A nanobody against the Tupanvirus putative orfan protein

Target, the putative orfan from Tupanvirus: MEKFPEDFTAEALRNKLDGSTDKCLSKYREKIYNGFKCATTNYFEIHIDKDYSDYINHLMNRELRQVGLQGQINVRIEEYIVGGENDPEFQEFTERYLIIKPLKID

Starting nanobody, numbered sequentially rather than by an antibody scheme: QVQLQESGGGLVQAGGSLRLSCKASGIFLDQLVNTWYRQAPGKERELVALILPSGRIYTVDSVKGRFTISRDNVQNTVYLEMNNLKPEDTAVYYCNARRISLGLDYWGQGTQVTVSS

Predicted complex (target, then binder):
């Protein structure tokens, strides 16, 4: 290839990133709102996958702050049970959560 | 209030298929480990399959290749697809959602699966 094709541009690359980001924000915005509908306290949490990056959290927090909320990523080691009821075996796994809570007013 | 509601049980001939559903309200299933258990008459309740919050699964050897656990996070529902059913699969199937670190342990009422020869 002696030179890049005309469609290899900064605009084309930005459009790919913007589309992926918008889909991710839309997915988690819906999930956060559903968590709010089920909340029984002044905070709640949702499970997040690897696609919820620090960059996504930054963008989401700009939206959350507009409604007086904040989101904090929390990584935890959890356990699950395998084996028989009389001889249970515990296994570990790591999961990521987003904790949504009111902003403090200082 | 947290509720788990199983459905999809019934009577089926050997070699047949069923899909069990467990719909949750009051909590998100993808925050918990979701497990299908079964209990045949006169036997202890046994683990069949589970799915982690991440979507990783574990299936016991006796049903591996025949039963598949899955979860729809939008519908907040976990499924057990059962194929090539055998008479020994006859049991009450229970949906469980558990998070040990928080002391959470929720159970459905169970759904009967009967496999005739």

All structures and binding outcomes described here were computed, and none was measured.

1. The first edit was S to G at position 54, in the binder's CDR2 loop, where serine had hydrogen-bonded to target E95 through both its backbone and its side chain. The variant was expected to be a stronger binder and became the parent sequence, the design on which further edits were made. Glycine kept only the backbone bond. The hydroxyl was apparently dispensable, and glycine's flexibility may have let the loop meet E95 with less strain.

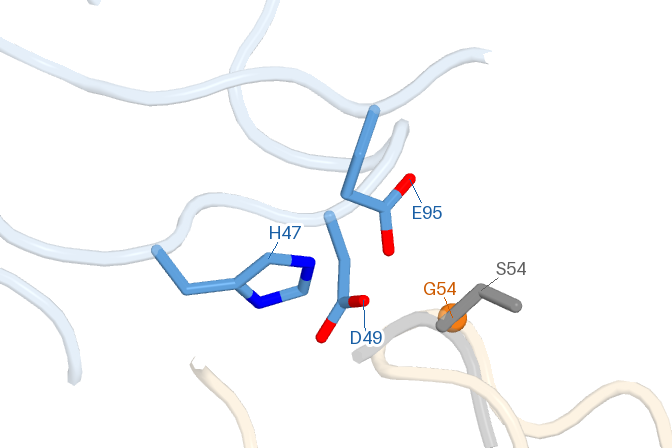
S to G at position 54 is shown near target H47, D49 and E95, with the old side chain in gray, the new residue in orange and the target in blue. These views use one predicted model apiece and draw its polar contacts as dashes; some don't hold up in repeat predictions, and the text doesn't count them.

2. Next came F to L at position 28, in CDR1, where the phenylalanine ring had rested against N34 on a target helix. The prediction was for a stronger binder, and the edit joined G54 in the parent sequence. Leucine still touched target N34 and also reached G35. Glycine leaves a shallow hollow on a helix surface, and a compact, branched side chain probably settled there better than a flat ring.

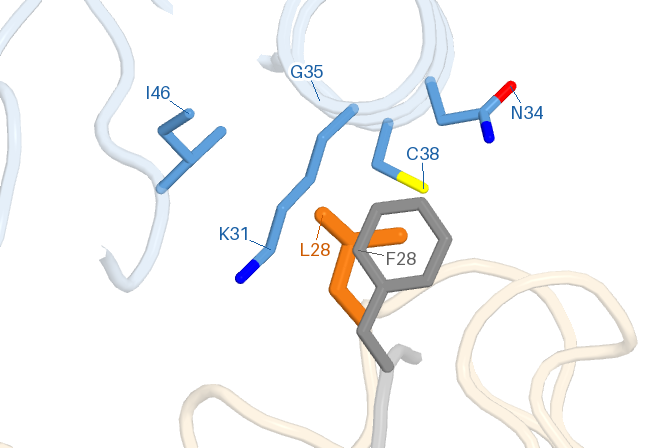
F to L at position 28 is shown beside target K31, N34, G35 and C38.

3. In CDR3, R to I at position 98 replaced an arginine that lay against target I81. Expected binding was about the same, so the parent sequence was kept. Isoleucine only grazed I81, which suggested that neither the arginine's charge nor its packing contributed much.

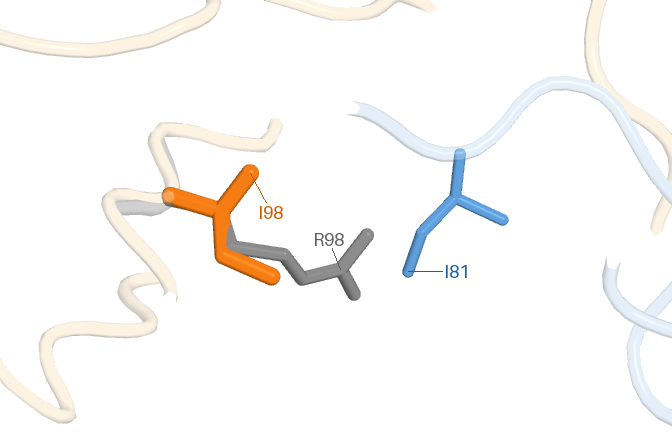
R to I at position 98 is shown with target I81.

4. The edit Y to V at position 58 removed a CDR2 ring that had touched target V82. This variant was expected to be neither a stronger nor a weaker binder, and it was not carried forward. Valine leaned on target Y80 instead, so one nonpolar contact seems to have been traded for another of similar worth.

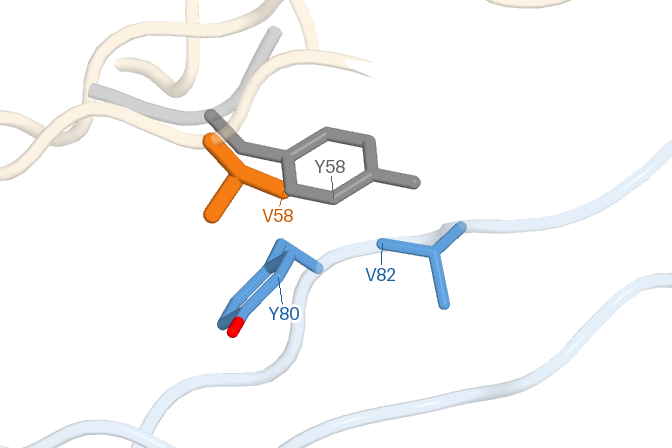
Y to V at position 58 is shown near target Y80 and V82.

5. This step tried Q to R at position 31, in CDR1, where glutamine had formed a hydrogen bond with the backbone of target E45. A far weaker binder was expected, and the edit was dropped. The variant could not be placed reliably on the target, leaving no contacts to explain the loss. Arginine near a glutamate can look attractive, but its long, charged side chain may have fitted poorly against this strand.

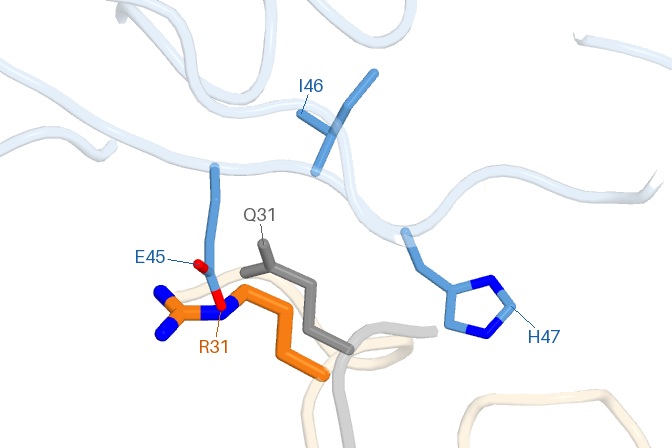
Q to R at position 31 is shown beside target E45, I46 and H47.

6. Three edits came together: L to P at position 28, G to S at position 54 and I to R at position 100. On the target, the leucine had touched N34 and G35, the glycine had bonded to E95, and the CDR3 isoleucine had nestled against E79, I81 and F90. The combination was expected to be a much weaker binder and was discarded. No dependable arrangement of the complex emerged. Serine undid the first step's gain, proline could have distorted CDR1, and arginine brought charge to a largely nonpolar patch, but their effects could not be separated.

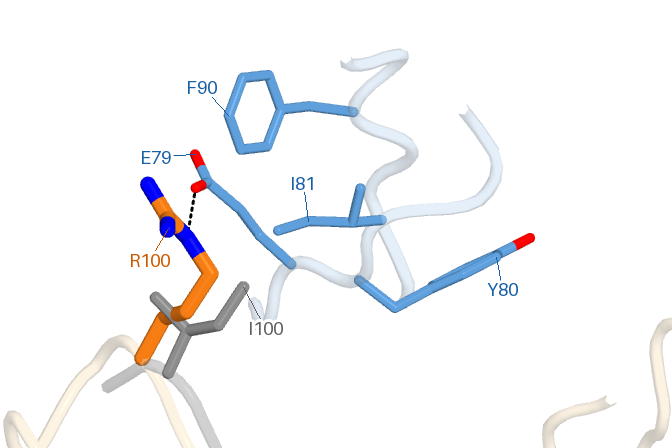
I to R at position 100 is shown among target E79, Y80, I81 and F90.

7. With L to Y at position 52, the change fell on a CDR2 leucine that sat against the rings of target Y80 and F93. The parent sequence stayed, because the variant was expected to be a far weaker binder. Tyrosine touched the same rings, but its neighbors rearranged. Binder V33 and P53 lost target F93 and binder L50 lost target Y80, while binder P53 picked up Y80 and binder R56 picked up F93. The larger side chain probably disrupted a closely fitted cluster, even though its own partners were unchanged.

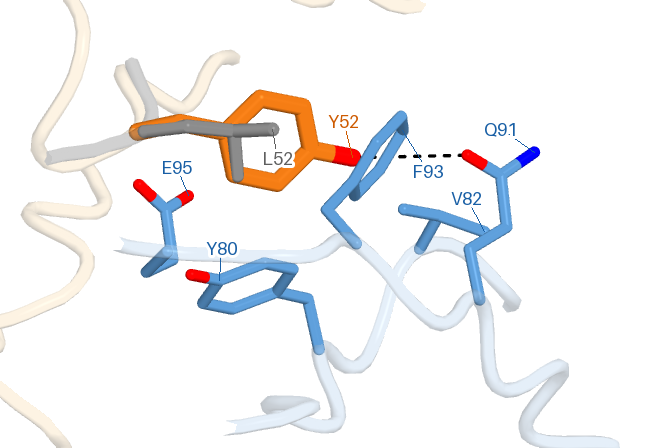
L to Y at position 52 is shown with target Y80, V82, F93 and E95.

8. The next step combined L to T at position 28, G to S at position 54 and R to N at position 56. The leucine had covered target N34 and G35, the glycine had bonded to target E95, and the arginine had just brushed target F93. Predicted binding was much weaker, and none of the edits was kept. The binder's placement was too uncertain to give contacts. A shorter, more polar residue against the helix may have compounded the loss of G54, although a role for position 56 could not be excluded.

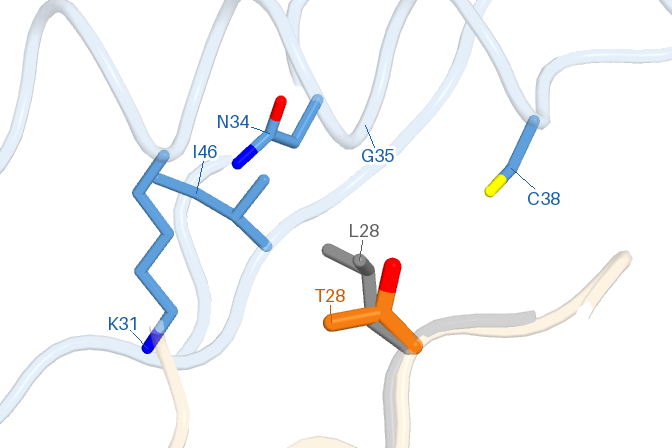
L to T at position 28 is overlaid on the parent sequence's pose, near target N34, G35 and C38.

9. Adjacent CDR1 residues then changed: G to H at position 26, I to D at position 27 and L to F at position 28. The first two had made only glancing contact with target C38, while the leucine lay on target N34 and G35. The result was expected to be a far weaker binder and was set aside. It yielded no trustworthy bound structure. Phenylalanine reversed an earlier gain but had been accommodated in the starting design, so added bulk at 26 or charge at 27 may also have disturbed the loop.

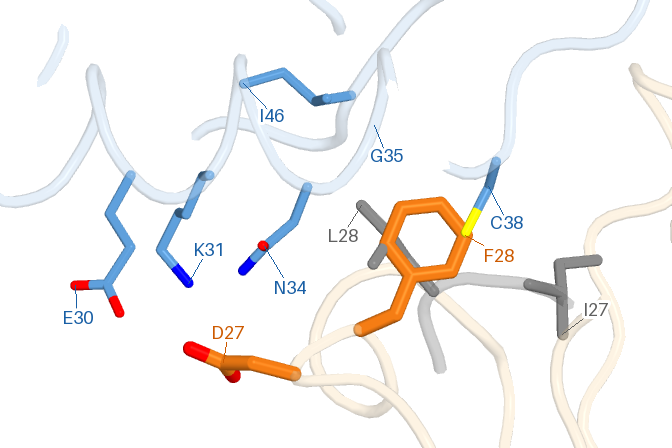
L to F at position 28 and I to D at position 27 are shown near target K31, N34, G35 and C38.

10. The edit S to K at position 101 replaced a CDR3 serine that hydrogen-bonded to target E78. It gave what was expected to be a much weaker binder, and it was not retained. Lysine formed no salt bridge with E78 and scarcely reached target E79. The whole binder shifted: its V33, E44 and L50 lost target F93, N86 and Y80, respectively, while its L52, P53 and R56 gained target V82, Y80 and F93. The site probably suited a short hydrogen-bonding group, with lysine too long to use the nearby negative charge.

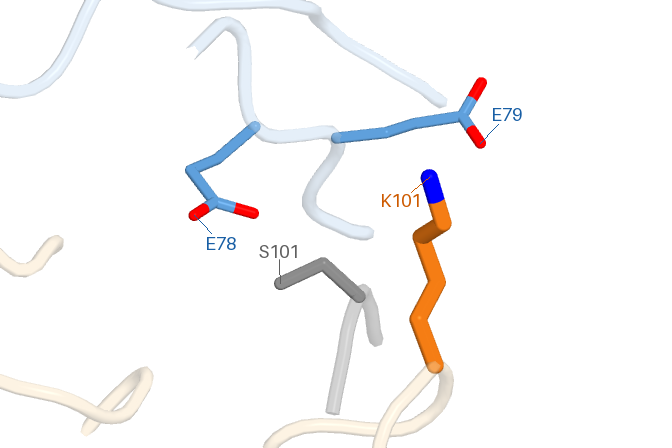
S to K at position 101 is shown beside target E78 and E79.

11. Back in CDR2, P to S at position 53 altered a proline tucked against target H47, F93 and E95. A far weaker binder was predicted, leaving the parent sequence unchanged. With no reliable placement of the variant, the cause could only be inferred. Proline offers both a nonpolar ring and a constrained backbone, and serine would have given up both.

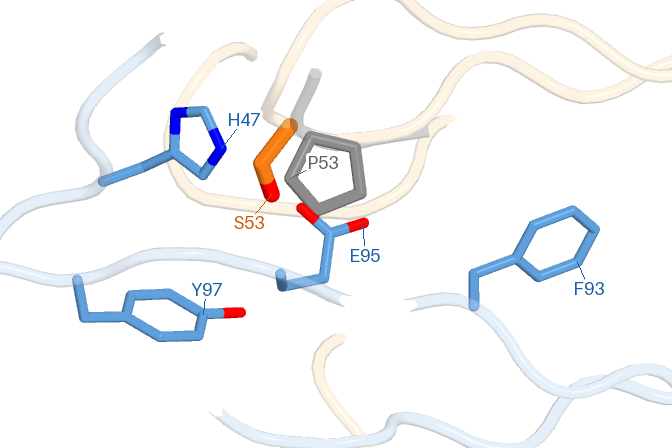
P to S at position 53 is shown among target H47, F93, E95 and Y97.

12. This step made D to L at position 30, G to K at position 54 and I to N at position 100. The aspartate had formed a salt bridge with target K31, the glycine had bonded to target E95, and the isoleucine had contacted target E79, I81 and F90. Together the edits were expected to make a much weaker binder, and they were dropped. How the variant would sit on the target was unresolved. Losing a charge pair, crowding the CDR2 turn and making a nonpolar contact polar were all plausible causes.

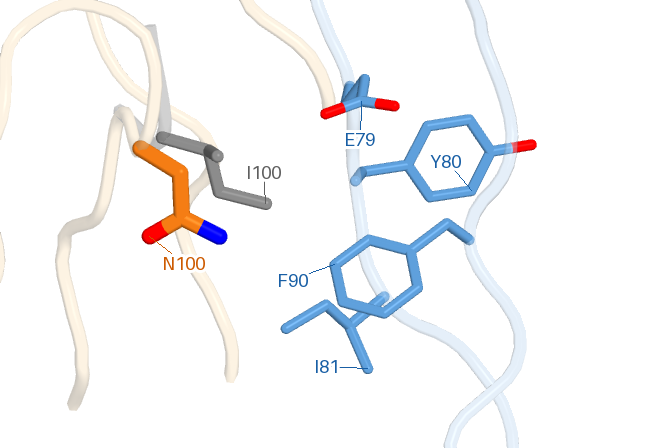
I to N at position 100 is overlaid on the parent sequence's pose, near target E79, I81 and F90.

13. Each CDR received an edit: L to H at position 28, L to D at position 52 and R to Y at position 99. Binder L28 had touched target N34 and G35, and binder L52 target Y80 and F93. Binder R99 had formed salt bridges with target E45 and E78 and lain against Y97, close to the target's similarly charged R76. This variant was expected to be a far weaker binder and went no further. No credible complex was obtained. Placing a charge against aromatic rings and removing the salt bridges both looked costly, but no edit was tested alone.

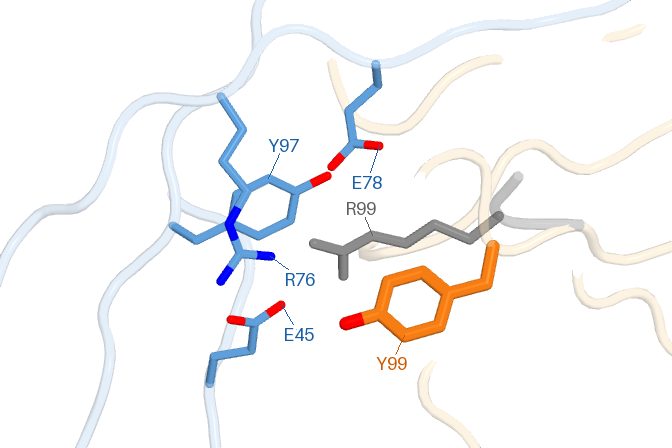
R to Y at position 99 is overlaid on the parent sequence's pose, among target E45, R76, E78 and Y97.

14. The edit V to Y at position 33 enlarged a CDR1 residue that pressed on target Y80 and F93. The expectation was a much weaker binder, so valine stayed. The variant's position on the target was uncertain, and its contacts could not be read. As at position 52, there was probably too little room for another ring beside these aromatic residues.

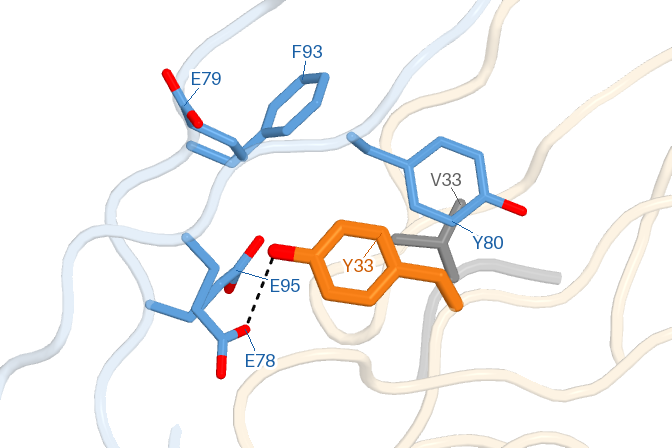
V to Y at position 33 is shown near target E78, Y80, F93 and E95.

15. This step joined Q to L at position 31, Y to V at position 58 and R to I at position 98. The glutamine had bonded to the backbone of target E45, the tyrosine had touched target V82, and the arginine had touched target I81. The variant was expected to be a stronger binder, and all three edits entered the parent sequence. Binder L31 gave up the hydrogen bond and lay across target E45, I46, H47 and Y97, while V58 met target Y80 and I98 skimmed target I81. The edits at 58 and 98 had each made little difference alone, which pointed to L31, although it was never isolated and a joint effect remained possible. A medium-sized nonpolar side chain may have suited this surface better than glutamine or the arginine of step 5.

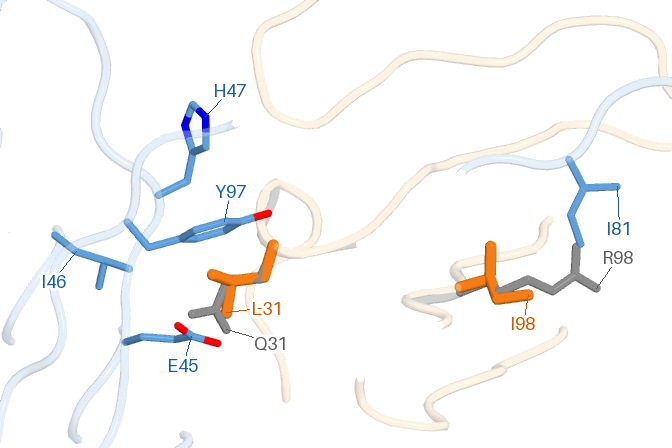
Q to L at position 31 and R to I at position 98 are shown with target E45, I46, H47, I81 and Y97.

16. The edit G to N at position 54 put a side chain on the residue whose backbone bonded to target E95. The variant was expected to be a weaker binder, and glycine was retained. Asparagine made a hydrogen bond to E95, but the backbone bond was gone. Taken with the serine comparison in step 1, this suggested that the shape of the turn mattered more than a side-chain bond.

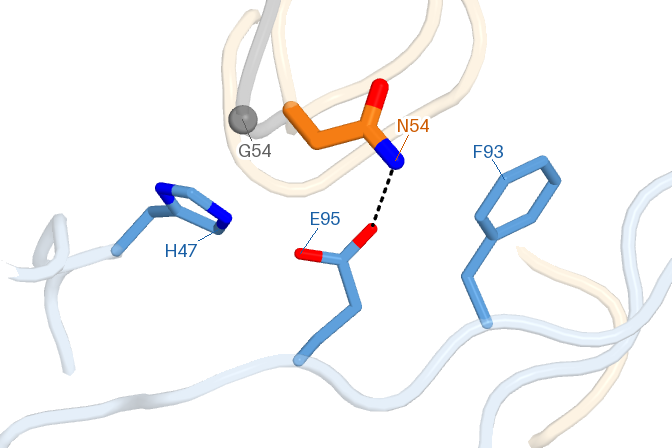
G to N at position 54 is shown beside target H47, F93 and E95.

The best design was the parent sequence from step 15, which differed from the start by carrying L28, L31, G54, V58 and I98. It was expected to be a far stronger binder than the starting nanobody, and its interface was predicted with moderate confidence.

Final sequence: QVQLQESGGGLVQAGGSLRLSCKASGILLDLLVNTWYRQAPGKERELVALILPGGRIVTVDSVKGRFTISRDNVQNTVYLEMNNLKPEDTAVYYCNAIRISLGLDYWGQGTQVTVSS

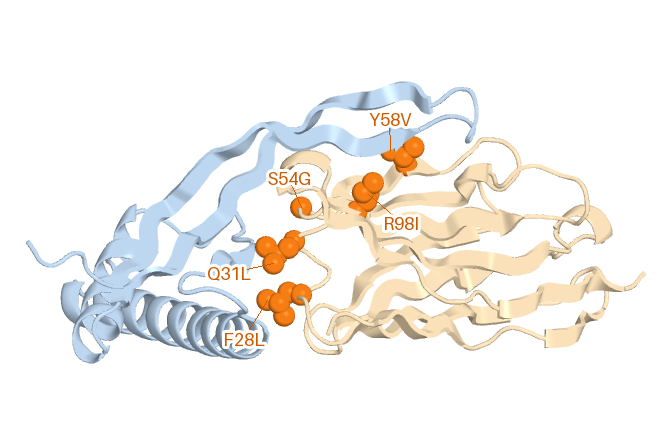
The whole final complex is shown with the target in pale blue, the binder in pale orange and the side chains that differ from the start as orange spheres.

Against this target, the predictions favored compact nonpolar side chains. Leucine at binder position 28 fitted the target helix at N34 and G35, and leucine at 31 covered the strand surface around E45, H47 and Y97. Binder V33, L50, L52 and P53 clustered around target Y80 and F93, and glycine was the preferred residue at 54, bonding to target E95 through its backbone. Binder I100 lay on target I81 and F90, although it was changed only alongside other edits. Positions 58 and 98 tolerated the replacements tried.

The favored design also kept its polar pairings: binder D30 with target K31, R99 with target E45 and E78, S101 with target E78, and framework E44 with target N86. Of these binder residues, only S101 was tested alone. The predictions argued against tyrosine at 33 or 52, long positive side chains at 31 or 101 despite the nearby glutamates, serine in place of P53, and serine or asparagine in place of G54.